# Mutations at the interface of a sulfurtransferase minibinder

The target was a sulfurtransferase from Entomoplasmatales, or possibly one domain of it.

Target sequence: MKDFVSNKDFKKMIKNGWIAVDVRTVYELSFLTKIQEAINCPYPDIIKNMDKLFPDKDSKLIFFCNAGNRSGLVARTYRHQGYKNAYFLQNGIEGLENNF

Starting binder sequence: SEEIFRKAAETPDGKKFVAALKKHPKMQKLKDRLPEIFAKVAAGEKSEEVKAFVLALYDLIDAGFEPARKFAEMVFN

The two are predicted to dock like this:
Amino acid sequence: MKDFVSNKDFKKMIKNGWIAVDVRTVYELSFLTKIQEAINCPYPDIIKNMDKLFPDKDSKLIFFCNAGNRSGLVARTYRHQGYKNAYFLQNGIEGLENNF
Amino acid sequence: SEEIFRKAAETPDGKKFVAALKKHPKMQKLKDRLPEIFAKVAAGEKSEEVKAFVLALYDLIDAGFEPARKFAEMVFN
């Protein structure tokens, strides 16, 4: 099953109520561009605290980081734990051209 | 502080990190300016060269390169 989304799908899904989750560290975000619509839940705490952060396993979640490595691991881990609507942004924020 | 960055860079793992950083595509035009970039990062400055450094650092961390992870622990904690 496909666990990633394209830039176009990412933007469309956010407009349709999907939760964008930035899994980058607070520290790196002090230097890097944020997506204003996204919440920040850093890796690895996003995995350690998944039940607490997202108790509804039907939550519509799109994880992202700089290039997709951390967020891909997060999405796969969430799916293994029953979050069927967990995706990651295929090439991270570096692939996005503009804000929504 | 800037001194923490310099001390971290002089450790055995820090030397490995700096060598890898100088070869990273995002750092090609910046490789000879690392002391200046360290000072800017320590000061919290937001600039294109600081962004390039942070992106290169996390590219290396995400690739599993332990010297980069250790460097970040020393200077950002």

None of these binders was made or assayed, so every structure and binding effect is a prediction.

## 1. Y58→N

The design carrying Y58→N, in the binder's fourth helix, was expected to be a weaker binder than the starting design. The tyrosine had hydrogen-bonded to target T25 and rested against target E28. Asparagine could not be modelled in a reliable complex, perhaps because its short amide lacked the ring's reach and surface.

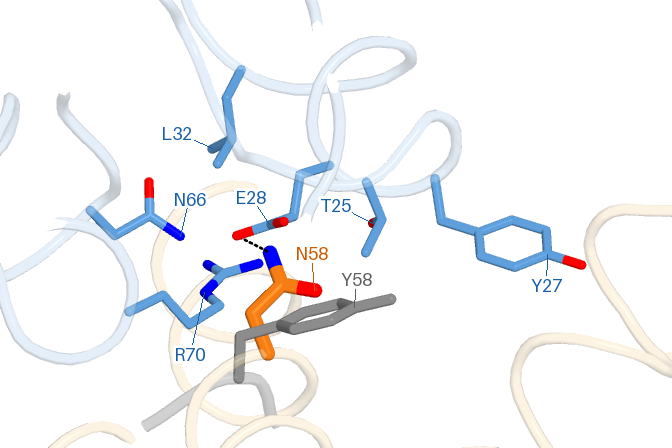
Y58→N near target T25, Y27 and E28, with the old side chain gray, the new one orange and target residues blue. Dashes in these pictures mark polar contacts in a single prediction; the description keeps to bonds found in a majority of the models.

## 2. K46→T

Predicted affinity decreased with K46→T, a mutation in a binder loop. The lysine had only grazed target S30, and with threonine the binder's placement became uncertain. So marginal a contact did not explain the loss.

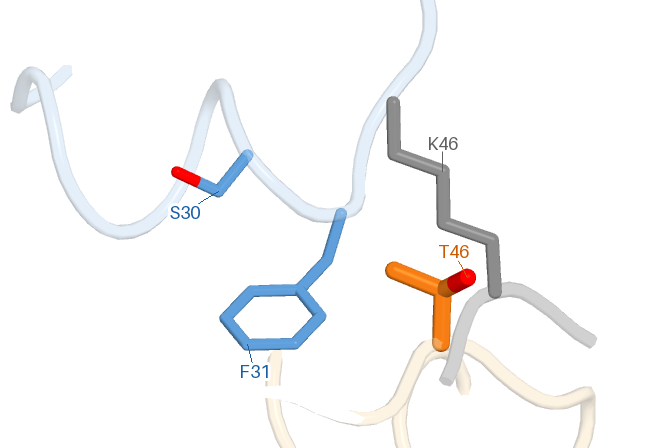
K46→T beside target S30 and F31.

## 3. D62→W

D62→W, in helix 4, was predicted to destabilize the complex. The aspartate had lain against target R70 and formed a salt bridge with it. Tryptophan replaced that negative charge with a bulky ring system, and either change could have been why no dependable binding mode emerged.

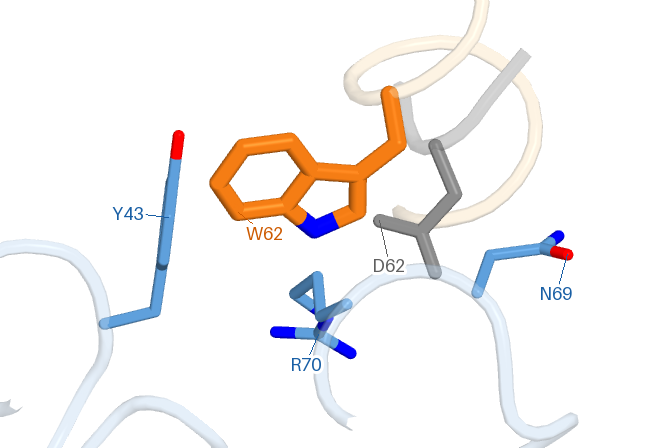
D62→W with target Y43, N69 and R70.

## 4. L55→G

The modelled interface deteriorated with L55→G. From helix 4, the leucine had contacted target L32 and N66. Glycine offers no side chain for packing and tends to loosen helices, which may together have left the binder without a well-defined position.

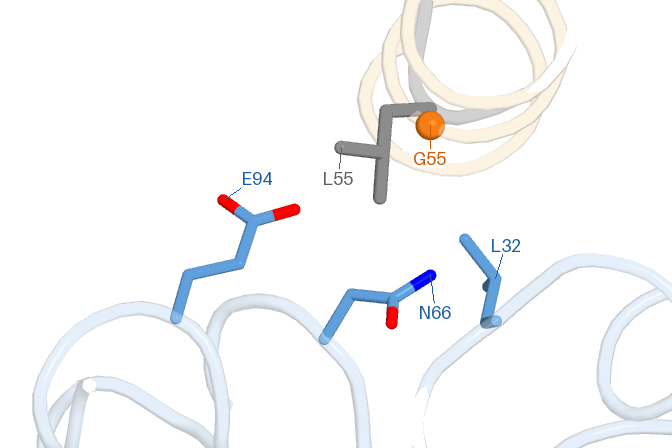
L55→G among target L32, N66 and E94.

## 5. Y58→L

Y58→L was expected to reduce affinity. Leucine kept the position hydrophobic, but had neither a hydroxyl for target T25 nor a flat ring to lay against target E28. The arrangement of the complex was unresolved, suggesting that hydrophobicity alone was insufficient here.

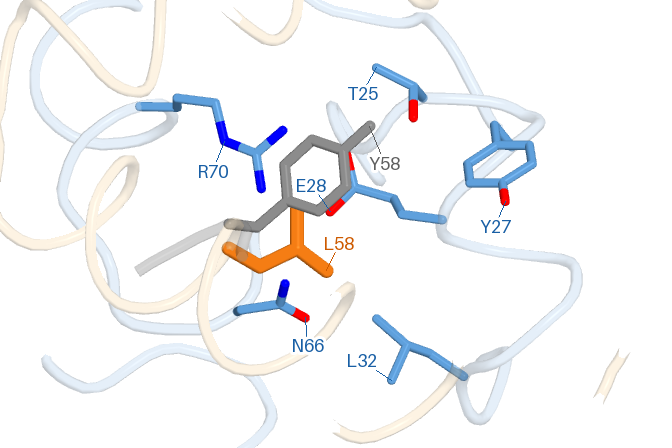
Y58→L near target T25, Y27 and E28.

## 6. V54→L

With V54→L, the design was expected to be a weaker binder than the running best. This helix 4 valine had nestled among target E28, F31 and L32. Leucine gave no trustworthy model of the complex, possibly because its longer, differently branched side chain crowded a snug site.

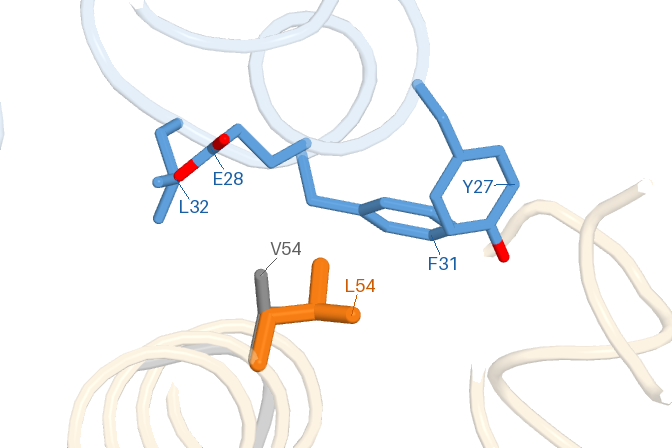
V54→L overlaid on the earlier design's pose, with target Y27, E28, F31 and L32.

## 7. D62→N

Predicted affinity decreased with D62→N. Asparagine is nearly the size of aspartate but is neutral, so it could not preserve the salt bridge to target R70. The binding geometry became uncertain even with this modest change, pointing to charge as the important property.

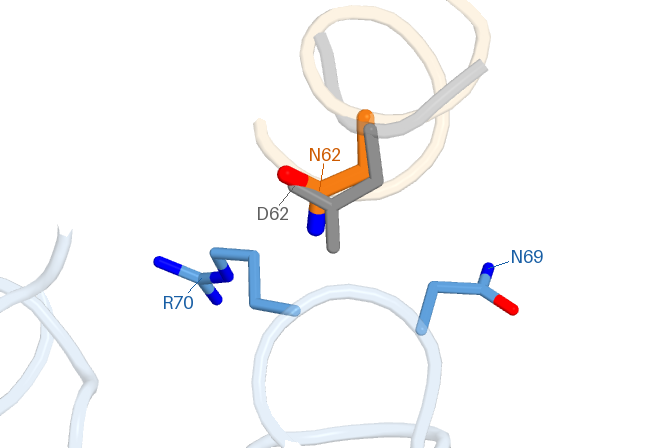
D62→N beside target N69 and R70.

## 8. V50→I

V50→I, in helix 4, left predicted affinity essentially unchanged. Isoleucine leaned on target F31 as valine had, and binder K46 settled against target S30. The extra carbon was apparently tolerated without benefit, and the starting design remained the running best.

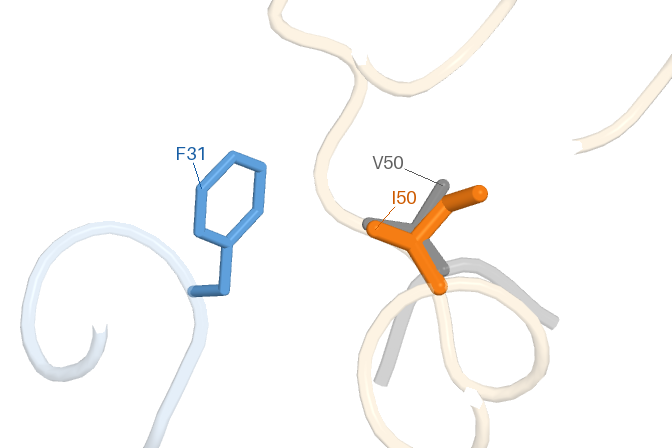
V50→I next to target F31.

## 9. Y58→R

Y58→R was predicted to destabilize the complex. Arginine might in principle have paired with target E28, against which the tyrosine had rested, but no reliable docked arrangement was found. A flexible, charged chain seemed a poor substitute for the rigid ring.

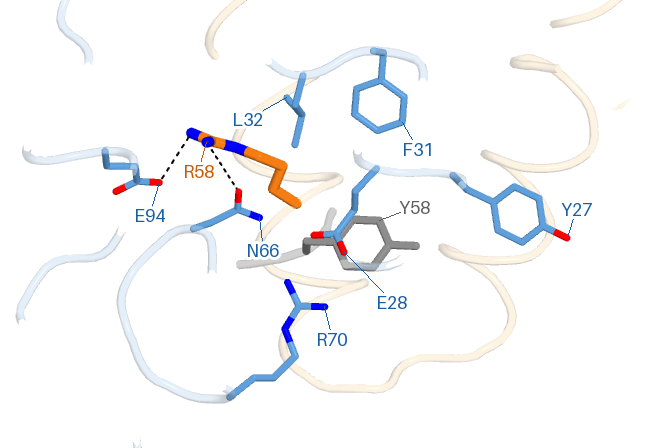
Y58→R with target residues including Y27, E28 and R70.

## 10. K51→R

The design carrying K51→R, in helix 4, was expected to be a stronger binder. The lysine had only brushed target F31, L32 and T33, whereas arginine lay against L32 and formed a salt bridge with target E97. Binder F76 also gained contact with target F31. Since both side chains are positive, the advantage probably came from arginine's longer reach and broad guanidinium group. This design became the running best.

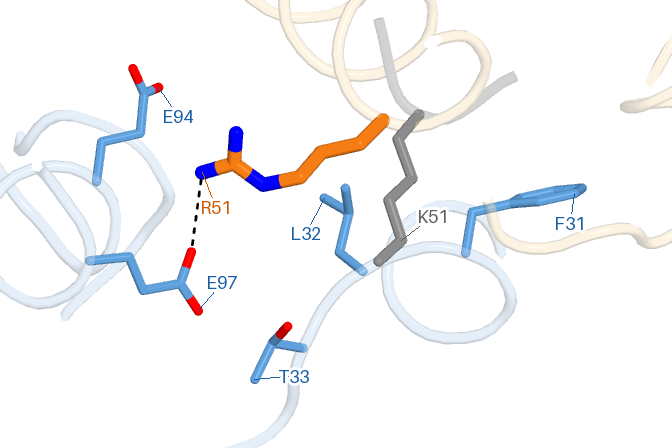
K51→R near target F31, L32, T33 and E97.

## 11. D62→H

The modelled interface deteriorated sharply when D62→H was added to the running best. Histidine is mostly uncharged at neutral pH and could not supply the carboxylate that had paired with target R70. The binder's position was poorly determined, consistent with a need for that salt bridge.

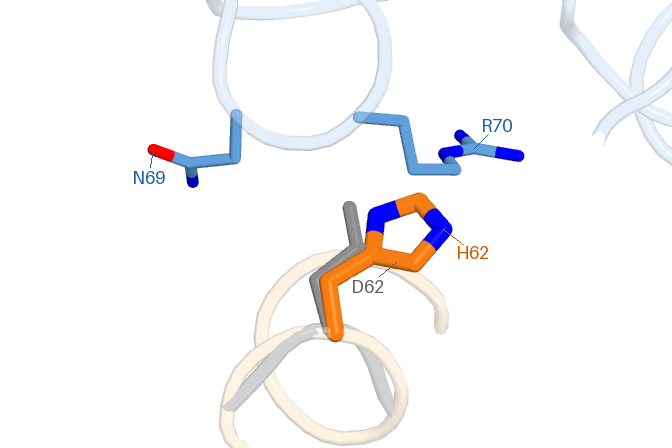
D62→H overlaid on the earlier design's pose, with target N69 and R70.

## 12. V41→N

Predicted affinity increased greatly with V41→N, in the binder's third helix. Valine had contacted only target F31. Asparagine retained that contact while also touching and hydrogen-bonding to target Y27. Elsewhere, binder V54 came against target Y27, and binder Y58 against target T25 and Y27, although binder F76 lost its contact with target F31.

The amide offered a polar partner that valine could not, and may have helped seat the binder more closely around target Y27. The mutation joined K51→R in the running best.

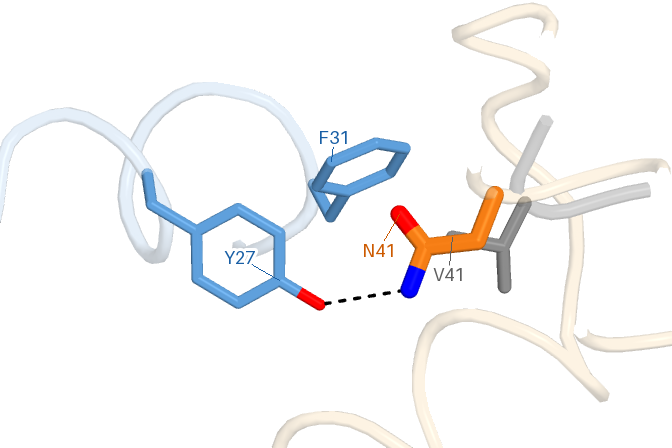
V41→N beside target Y27 and F31.

## 13. F76→L

F76→L, in the binder's fifth helix, was expected to enhance affinity and was carried forward. Phenylalanine and leucine both rested on target Y27, so the contacts did not account for the gain. The smaller aliphatic side chain may simply have fitted that ring more comfortably.

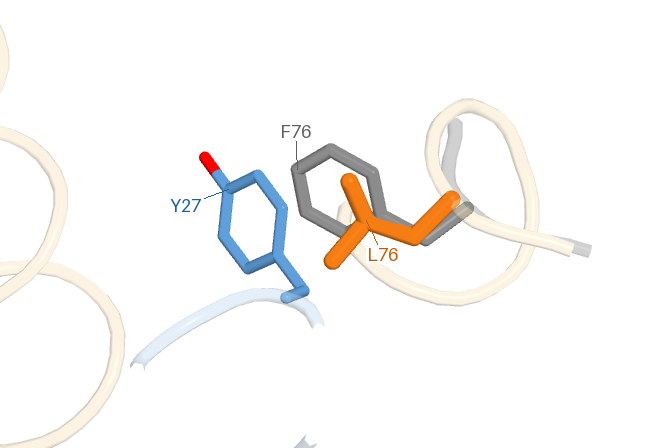
F76→L next to target Y27.

## 14. Y58→T

Y58→T was predicted to destabilize the complex severely. In the running best, the tyrosine spread across target T25, Y27 and E28. Threonine kept a hydroxyl but was probably too short to cover this surface, and the resulting complex could not be modelled with confidence.

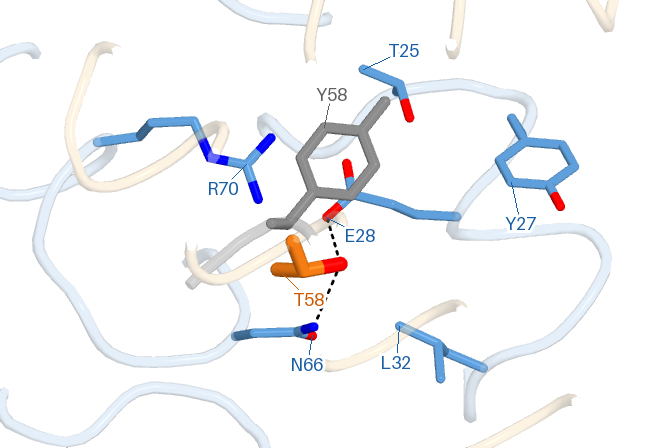
Y58→T near target T25, Y27 and E28.

## 15. D62→Y

With D62→Y, the design was expected to be a much weaker binder. Aspartate had contacted target N69 and R70, forming a salt bridge with the latter. Tyrosine still touched R70 and reached target Y43, but gave up the salt bridge and the N69 contact, while binder L55 lost its contact with target E94. Aromatic packing apparently could not compensate for the missing charge.

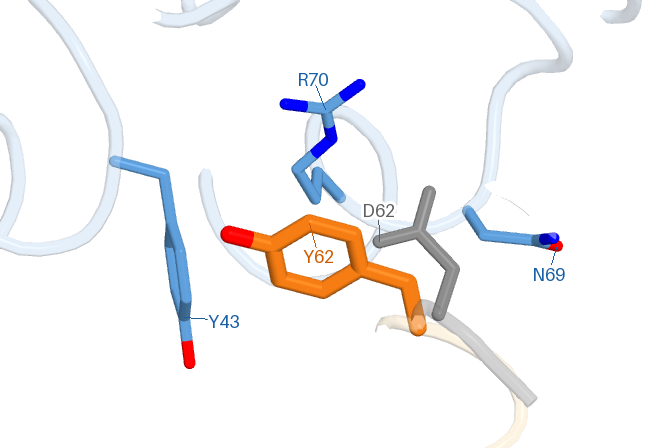
D62→Y among target Y43, N69 and R70.

## 16. Y58→D

Y58→D was expected to reduce affinity markedly, and it yielded no credible binding mode. It removed the ring that had covered target T25, Y27 and E28. Repulsion from E28 may have contributed, but neutral and positive replacements had also lowered predicted affinity, making loss of the tyrosine itself the likelier common cause.

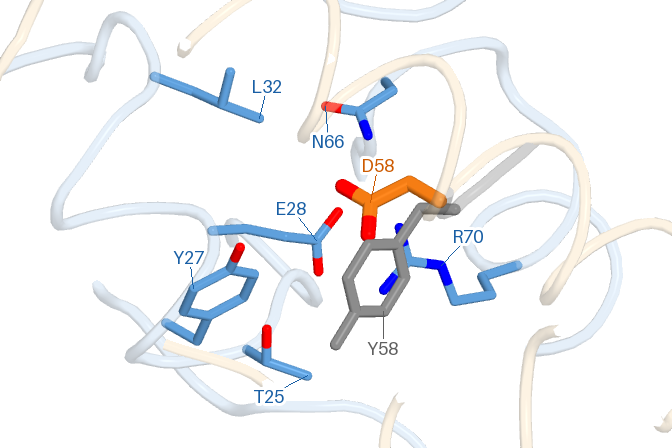
Y58→D overlaid on the earlier design's pose, with target residues including T25, Y27 and E28.

## The final design and what the predictions favored

The best design overall was design 13, which combined V41→N + K51→R + F76→L. Its interface was modelled with confidence, and it was expected to be a much stronger binder than the starting design.

Final binder sequence: SEEIFRKAAETPDGKKFVAALKKHPKMQKLKDRLPEIFAKNAAGEKSEEVRAFVLALYDLIDAGFEPARKFAEMVLN

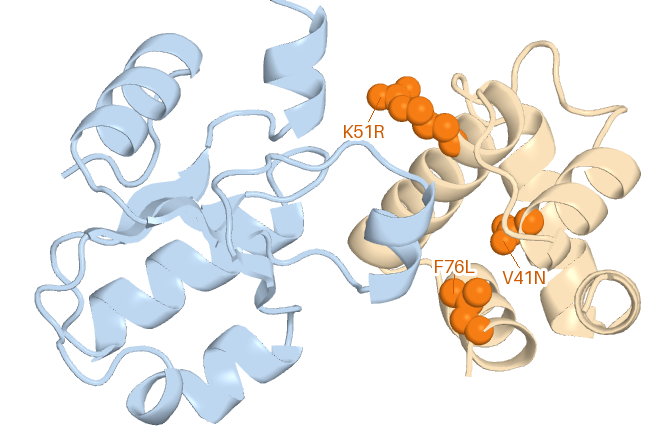
The final complex, with the target pale blue, the binder pale orange and the side chains that differ from the start as orange spheres.

The predictions favored a binder whose fourth helix fitted closely against the target patch formed by Y27, E28, F31 and L32. On the binder, this meant a compact valine at 54, a leucine at 55 and a tyrosine at 58, while position 50 accepted either valine or isoleucine. The tyrosine's ring probably mattered more than its hydrogen bond to target T25, which was absent from the final model, although no other aromatic residue was tried. Around target Y27, the models preferred a hydrogen-bonding asparagine at binder position 41 and leucine over phenylalanine at 76.

Complementary charges accompanied this packing, with binder D62 paired to target R70 and binder R51 to target E97. Binder K26 also formed a salt bridge with target E94, and binder D59 sat near that same glutamate despite their like charges, but neither position was varied.

The binder changes to avoid, according to the predictions, were removing the negative charge at 62, exchanging Y58 for a non-aromatic residue, enlarging V54 to leucine, stripping the side chain from L55 and, for reasons the contacts left unclear, replacing K46 with threonine.